Mutating a minibinder against the ribosomal silencing factor RsfS

The target was RsfS from Clostridia: MQEKELALQATQILYDHRAQDILGLRVAHLTVVTDYLVIASGTNALHVRALQEYLEEELEKKGVVRRRVEGEASGRWVVLDYGSVIVHLFHPEERAYYRLERLWDDGQNRLELPFNEDELVRERV

The starting design was a 91-residue minibinder: GKTETQTVELDDDNYVEIESTKIKEDDDGPEYEVNFRLNIKGKPPLDLKVIFVRFNFFWAAVFGQYLAKYYEETGSTELDADELLDDFFNR

The predicted pose of the binder on its target:
């Protein structure tokens, strides 16, 4: 699976499991650490841990296994390393405090996501 | 705790060596002692130690790259890593 497709698949899985504020960023021109960042929030620590488990399970079904994970015990900031893609799952408080995307979002590097997050949230009543 | 190591290769000549150890902590969450060795061509290796709260391997790598770029650009061996960490997260 190519790096961009992996990033998009991660965003889709997170969307399917009700993650919020989902963002994909192409960062290969900004850092040597990875090619893509996927950033999303859960609604609370339990949801963050659930998102991590869903993501790992669904990607493993596709033959993609994470290299490492950190932060899973607390559910406040979980980082999943897939090599060319690093996924960040935040508790809402940590998302607001760190504002990770501000360091990487240059206004021209956002991925076009395969879903409309705003439309879904408004129509789920 | 367990010490984890990683190397961030910035380019053919420059790299950062990182050692992270989880320090035992109370119910307020984990703390990490992170040692950075900044290896910049034409400059002496620079060792920095930072204590992080709510930190992870990804941020250690990214902050290490930031420290190395700062050292490369300024040439200063008197880096205040705690001040730079605050600046990094508040940018």
């Amino acid at each position: 699976m190519q790096e961009k497709e992996l990033a998009l698949q991660a965003t889709q899985i997170l969307y399917d499991h009700r993650a919020q504020d989902i963002l994909g960023l192409r960062v290969a021109h900004l850092t040597v650490v990875t090619d893509y960042l996927v950033i999303a929030s859960g609604t609370n620590a339990l949801h963050v841990r659930a998102l991590q488990e869903y993501l790992e399970e669904e990607l493993e079904k596709k033959g993609v296994v994470r290299r490492r994970v950190e932060g899973e015990a607390s559910g406040r900031w979980v980082v999943l390393d897939y090599g060319s893609v690093i996924v960040h799952l935040f508790h809402p408080e940590e998302r607001a405090y760190y504002r990770l995307e501000r360091l990487w979002d240059d206004g021209q590097n956002r991925l076009e996501l395969p879903f409309n997050e705003d439309e879904l949230v408004r129509e789920r009543v | 705790g367990k010490t984890e190591t990683q190397t961030v290769e910035l380019d053919d000549d420059n790299y950062v060596e990182i050692e992270s150890t989880k320090i035992k902590e109370d119910d307020d969450g984990p703390e990490y002692e992170v040692n950075f060795r900044l290896n910049i061509k034409g400059k002496p290796p620079l060792d920095l130690k930072v204590i992080f709260v709510r930190f992870n391997f990804f941020w250690a790598a990214v902050f290490g790259q930031y420290l190395a770029k700062y050292y490369e650009e300024t040439g200063s061996t008197e880096l205040d890593a705690d001040e730079l960490l605050d600046d990094f997260f508040n940018r």

The site on the target comprised the helical residues E94, Y97, Y98, L100, R102, L103 and W104, the strand residues L37, R68, E70, W77, V79, I86 and H88, and the loop residues T31, V32 and V33. All structures and binding effects described here were computed, and none was measured.

Each trial mutated the best design so far, called the reference, and was compared with it. The first reference was the starting design, which had no reliable placement on the target, so its residues had no assignable contacts.

Trial 1 made F57->L in the binder's first helix and F88->I in its second. Neither phenylalanine had a known partner. Carrying these mutations, the binder was predicted to bind worse than the reference. Its placement remained uncertain, so no contact explained the cost of trading aromatic rings for smaller aliphatic groups.

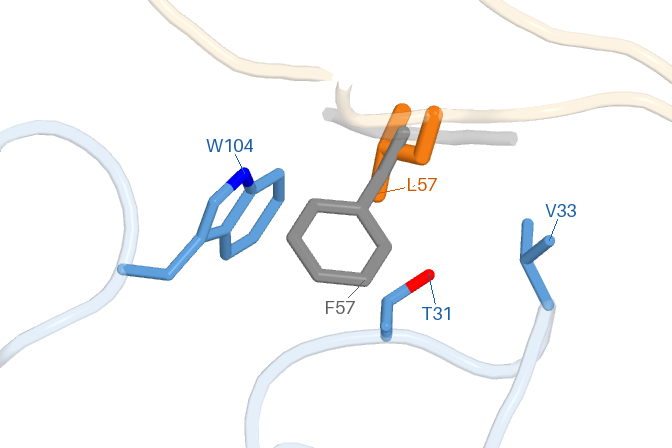
F57->L near target T31, V33 and W104, with the old binder laid onto the new pose; in the close-ups the old side chain is gray, the new one orange and target residues blue. Only one of the repeated predictions is pictured each time, with dashes for its possible hydrogen bonds; a bond that most other predictions lack is treated as absent in the text.

Trial 2 made E9->R in the first strand and R91->N at the C-terminus, both without established contacts. With these made, the binder was expected to bind the target about equally well. R9 grazed target V32, and N91 grazed target R102 and L103, probably too lightly to matter.

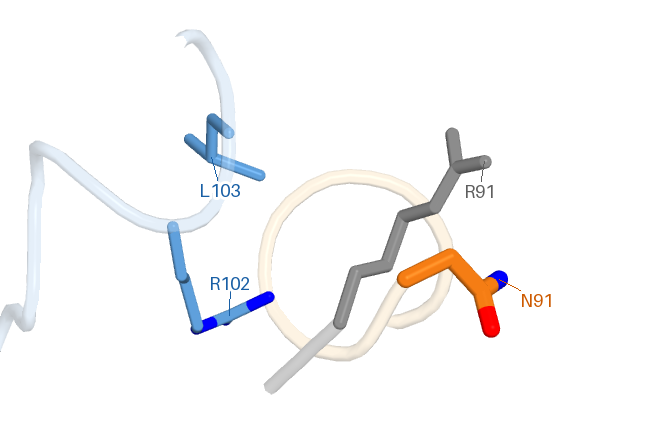
R91->N with target R102 and L103.

Trial 3 combined Y32->W in the binder's third strand with R91->Q, again at positions with no known partners. The mutant was modelled as attaching with much the same firmness. A larger ring and an uncharged terminal side chain left the binding pose unresolved.

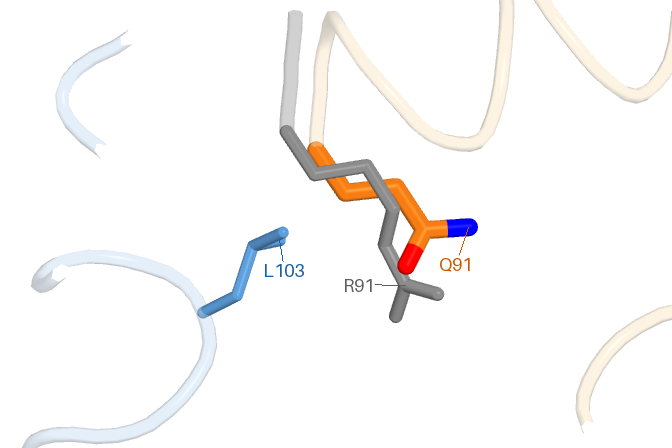
R91->Q with target L103.

Trial 4 made Q65->L in the first helix and R91->L, replacing polar residues whose contacts were unknown. Carrying both leucines, the binder was predicted to bind worse than the reference. No dependable pose emerged to show why, but adding hydrophobic surface was evidently not enough.

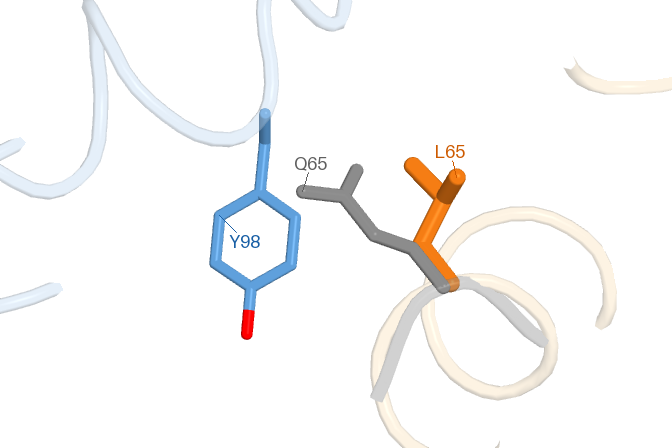
Q65->L near target Y98, with the old binder laid onto the new pose.

Trial 5 paired E9->Q with R54->L, in the loop before the first helix. Neither charged residue had a defined contact. Once these were made, computed binding stayed about the same. Q9 brushed target V32 and L54 packed against target Y98. Leucine can suit an aromatic face, but this contact brought no evident gain.

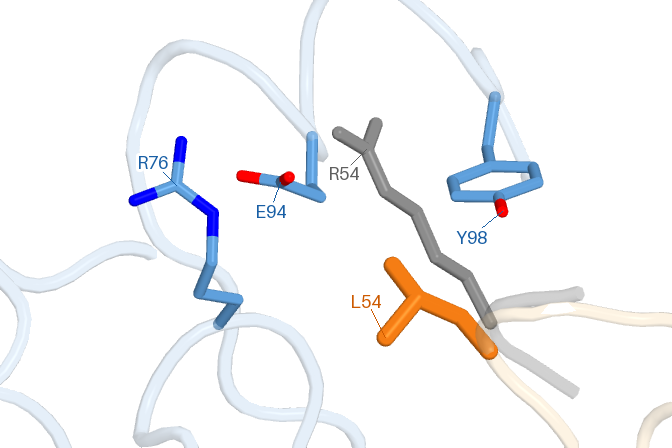
R54->L with target R76, E94 and Y98.

Trial 6 made F55->M in the same loop and F58->Y in the first helix, where neither ring had an assigned partner. The binder was expected to attach about as firmly as before. It still could not be placed reliably, so the result said little about either side chain.

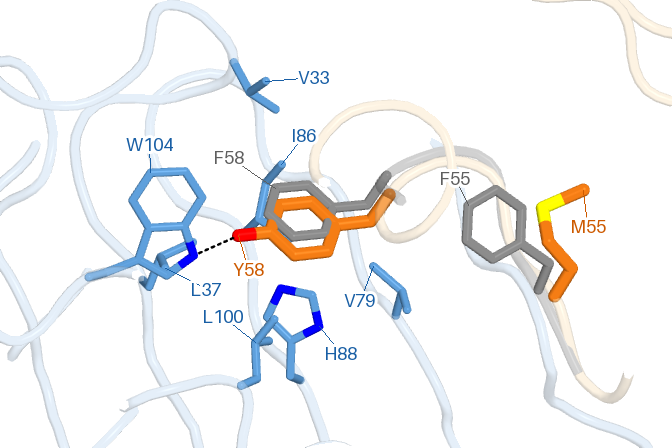
F58->Y and F55->M with target V33, L37, V79, I86, H88, L100 and W104.

Trial 7 made V8->T in the first strand and Q65->A, both at positions without known contacts. Carrying this pair, the binder was predicted to bind like the reference. The pose stayed uncertain, leaving no sign that the glutamine had been contributing.

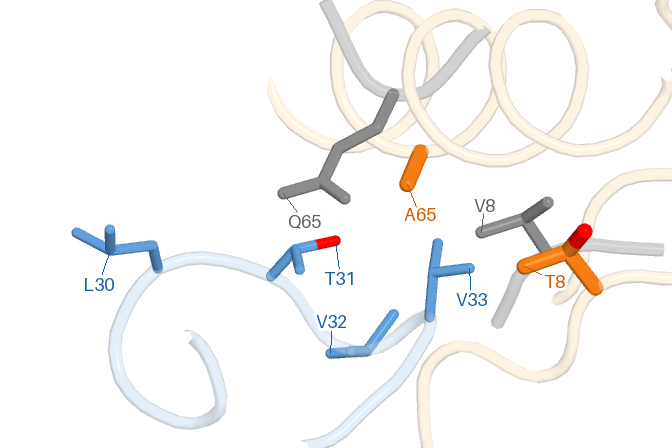
Q65->A and V8->T with target L30, T31, V32 and V33.

Trial 8 made F57->W and W59->I, enlarging one ring in the first helix and removing another. Neither old residue had a defined partner. With both changes, the binder was modelled as binding about equally well. There was again no trustworthy pose, and two neutral changes could not be told from two that cancelled.

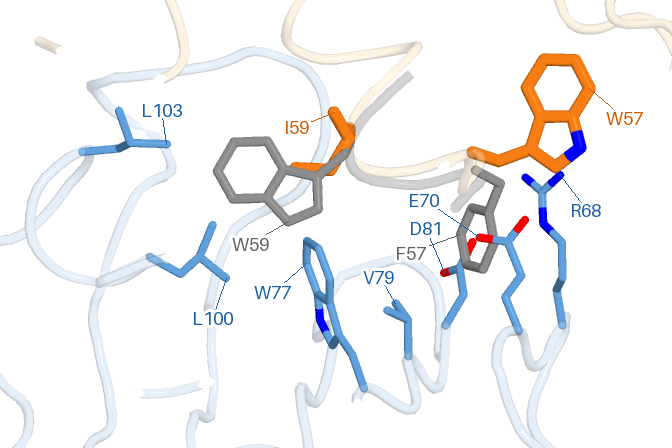
F57->W and W59->I with target R68, E70, W77, V79, D81, L100 and L103.

Trial 9 made L10->V in the first strand and F57->E, replacing hydrophobic residues with no assigned contacts. The mutant was expected to attach less firmly, and its placement was unresolved. As in trial 1, losing the ring at position 57 accompanied a decline, although both trials included a second mutation.

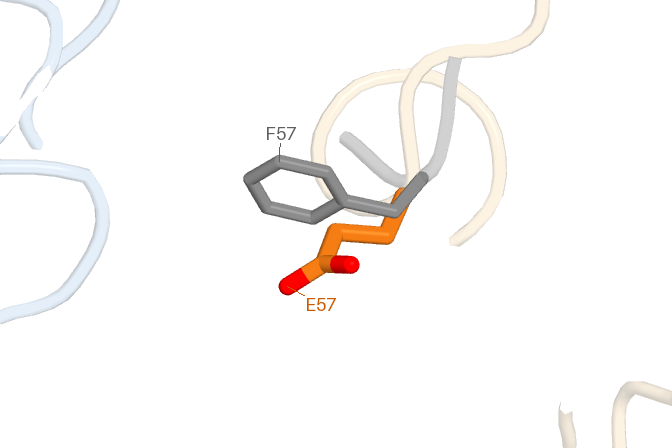
F57->E with the old binder laid onto the new pose and no target residue close enough to draw.

Trial 10 combined F57->W with Q65->E, two first-helix positions still without known partners. Carrying these, the binder was predicted to bind far better than the reference, and it became the new reference. W57 packed against target R68, E70, V79, D81 and I86, with a backbone hydrogen bond to E70. E65 rested against target T31 and V32, hydrogen bonding to T31 and to the backbone of V32.

The broad indole could cover both aliphatic residues and the stems of charged ones, while a carboxylate is a good acceptor for a loop's hydrogen-bond donors. Together they may have anchored the helix at separate points. Neither could take sole credit, since F57->W had brought no gain alongside W59->I, and Q65->E was never tested alone.

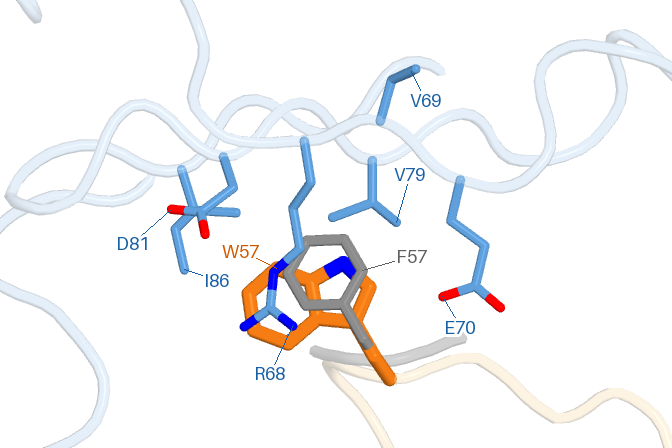
F57->W with target R68, V69, E70, V79, D81 and I86.

Trial 11 made R54->K and R91->Q. In the new reference, R54 lay against target Y97 and Y98 with a backbone hydrogen bond to Y98, while R91 only skimmed target R102 and L103. With these mutations made, predicted binding was about the same. K54 kept the backbone bond and formed a salt bridge with target E94 in place of the tyrosine packing, and Q91 packed against L103. The gains and losses may have balanced.

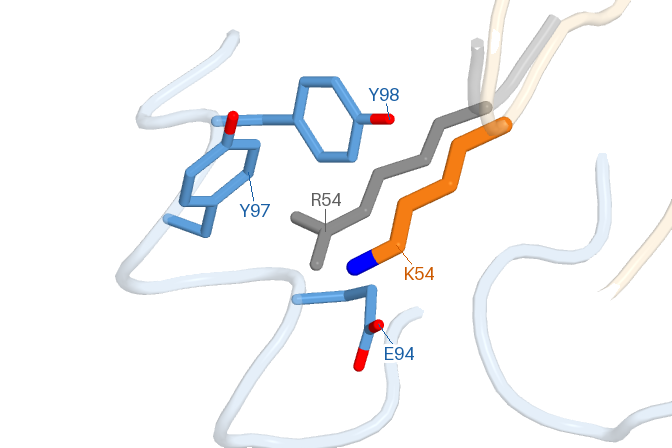
R54->K with target E94, Y97 and Y98.

Trial 12 made E65->S and R91->N. E65 had been hydrogen bonded to the target loop at T31 and V32, and R91 lay lightly against R102 and L103. The mutant was expected to attach far less firmly. S65 merely grazed target V32 and V33, and N91 held no steady contact. Serine was probably too short to make the glutamate's bonds, which seemed the larger loss, though the two mutations were not separated.

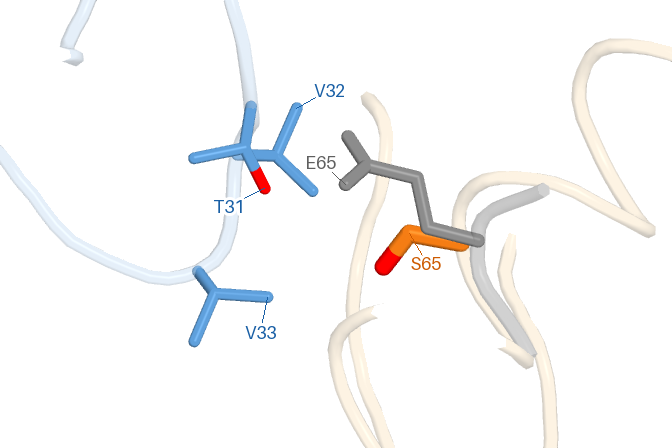
E65->S with target T31, V32 and V33.

Trial 13 made F58->V and F89->T. F58 sat among target V33, L37, I86, H88, L100 and W104. F89, in the second helix, packed against target Y97 and Y98 and had a backbone hydrogen bond to R102. Carrying the pair, the binder was predicted to bind far worse than the reference. V58 reached only V79 and I86, T89 retained only Y97, and binder W57 lost its packing on V79. Small branched side chains probably could not fill the spaces the rings had occupied, and they also favor helices less.

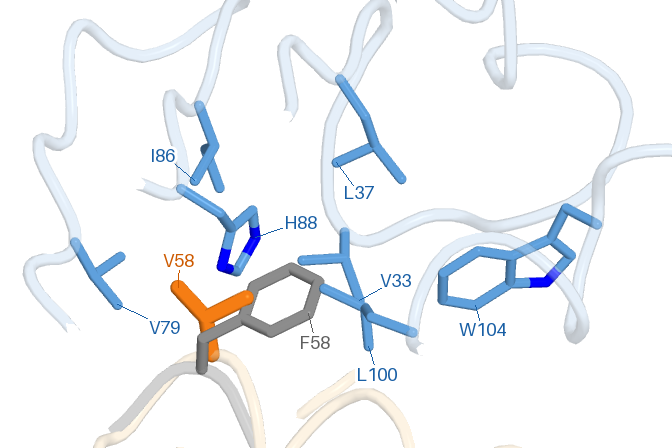
F58->V with target V33, L37, V79, I86, H88, L100 and W104.

Trial 14 made F58->L and F89->S, replacing the same rings from the hydrophobic patch and the target's tyrosine pair. With these made, the binder was modelled as binding far worse, and it could no longer be placed reliably. Keeping position 58 hydrophobic was thus insufficient when position 89 became small and polar. At least one ring appeared important, but these trials could not say which.

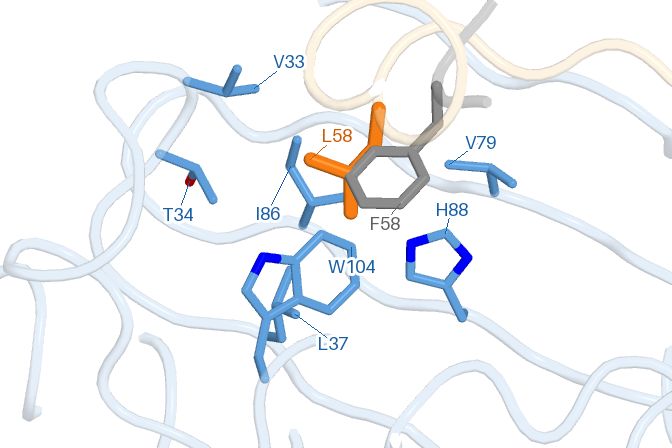
F58->L with target V33, T34, L37, V79, I86, H88 and W104.

Trial 15 made R54->P and F58->K, changing the arginine beside target Y97 and Y98 and the ring that contacted L37, I86 and their neighbors. The binder was expected to attach far less firmly, and its pose became uncertain. Lysine would bring a charge into a largely nonpolar patch, while proline restricts the backbone and lacks an amide hydrogen. Either could have disrupted the interface.

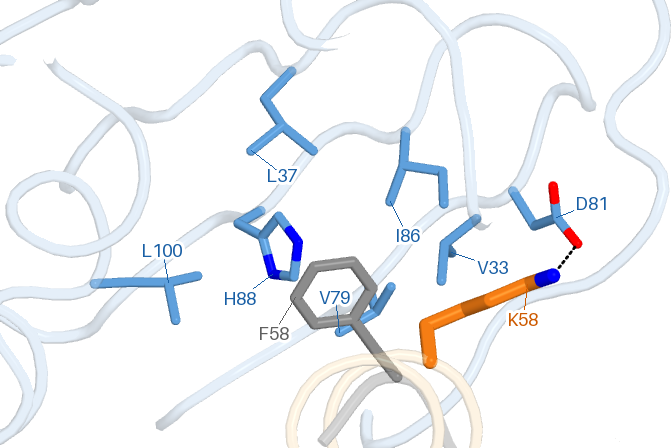
F58->K with target V33, L37, V79, D81, I86, H88 and L100.

Trial 16 made R54->K and A61->Q. R54 had its packing on target Y97 and Y98 and its backbone bond to Y98, and A61, in the first helix, touched target V33. Carrying these mutations, the binder was predicted to bind better than the reference, and it replaced it. K54 formed a salt bridge with target E94, and Q61 still packed against V33. Binder N56 gained contact with target V79, while W57 lost V79, D81 and I86.

The salt bridge had also appeared in trial 11 without a net gain, so it was unlikely to be the whole explanation. The longer glutamine may have adjusted how the helix sat, but the contacts did not settle the cause.

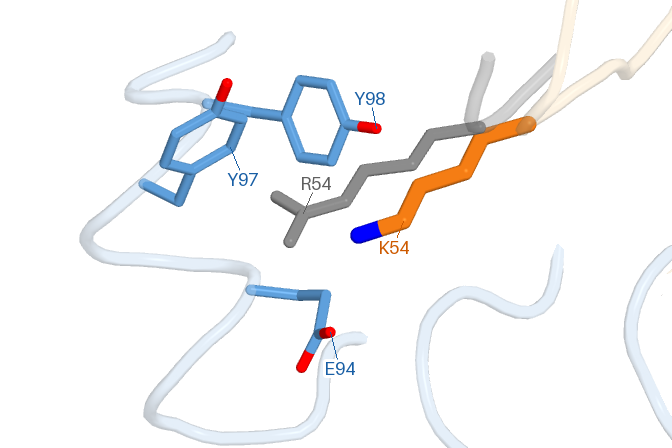
R54->K with target E94, Y97 and Y98.

The design from trial 16 was the best overall, carrying R54->K, F57->W, A61->Q and Q65->E. It had a confidently modelled interface and was predicted to bind far better than the start.

Its sequence was: GKTETQTVELDDDNYVEIESTKIKEDDDGPEYEVNFRLNIKGKPPLDLKVIFVKFNWFWAQVFGEYLAKYYEETGSTELDADELLDDFFNR

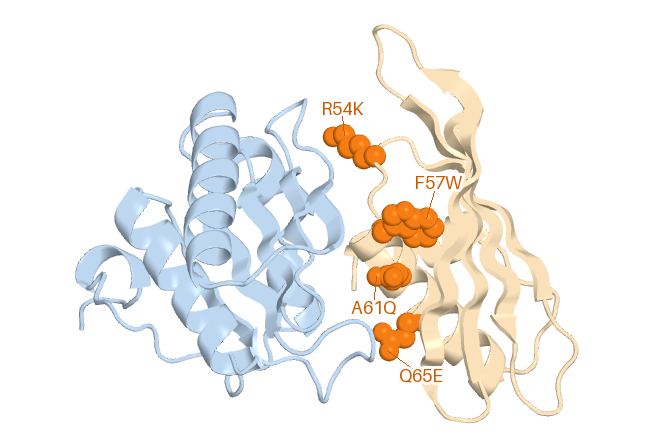
The whole final complex, with the target pale blue, the binder pale orange and side chains that differ from the start as orange spheres.

For this target, the predictions favored an aromatic center on the binder's first helix. F58 occupied the patch around target L37, I86, H88, L100 and W104, W59 met target W77, L100 and L103, and W57 lay against target R68 and E70. Q61 and V62 covered target V33. From the second helix, F88 packed on target L103 and F89 on Y97 and Y98.

At the edges, the predictions favored polar groups with enough reach: glutamate at binder position 65 for the target's T31 and V32, and a long positive side chain at 54, where lysine met target E94. Binder position 91 accepted glutamine in one pairing, and its final hydrogen bond to target R102 involved the backbone. The changes to avoid, all judged from paired mutations, were removing the ring at 57, shrinking the rings at 58 and 89, placing a charge at 58 or proline at 54, and shortening the glutamate at 65.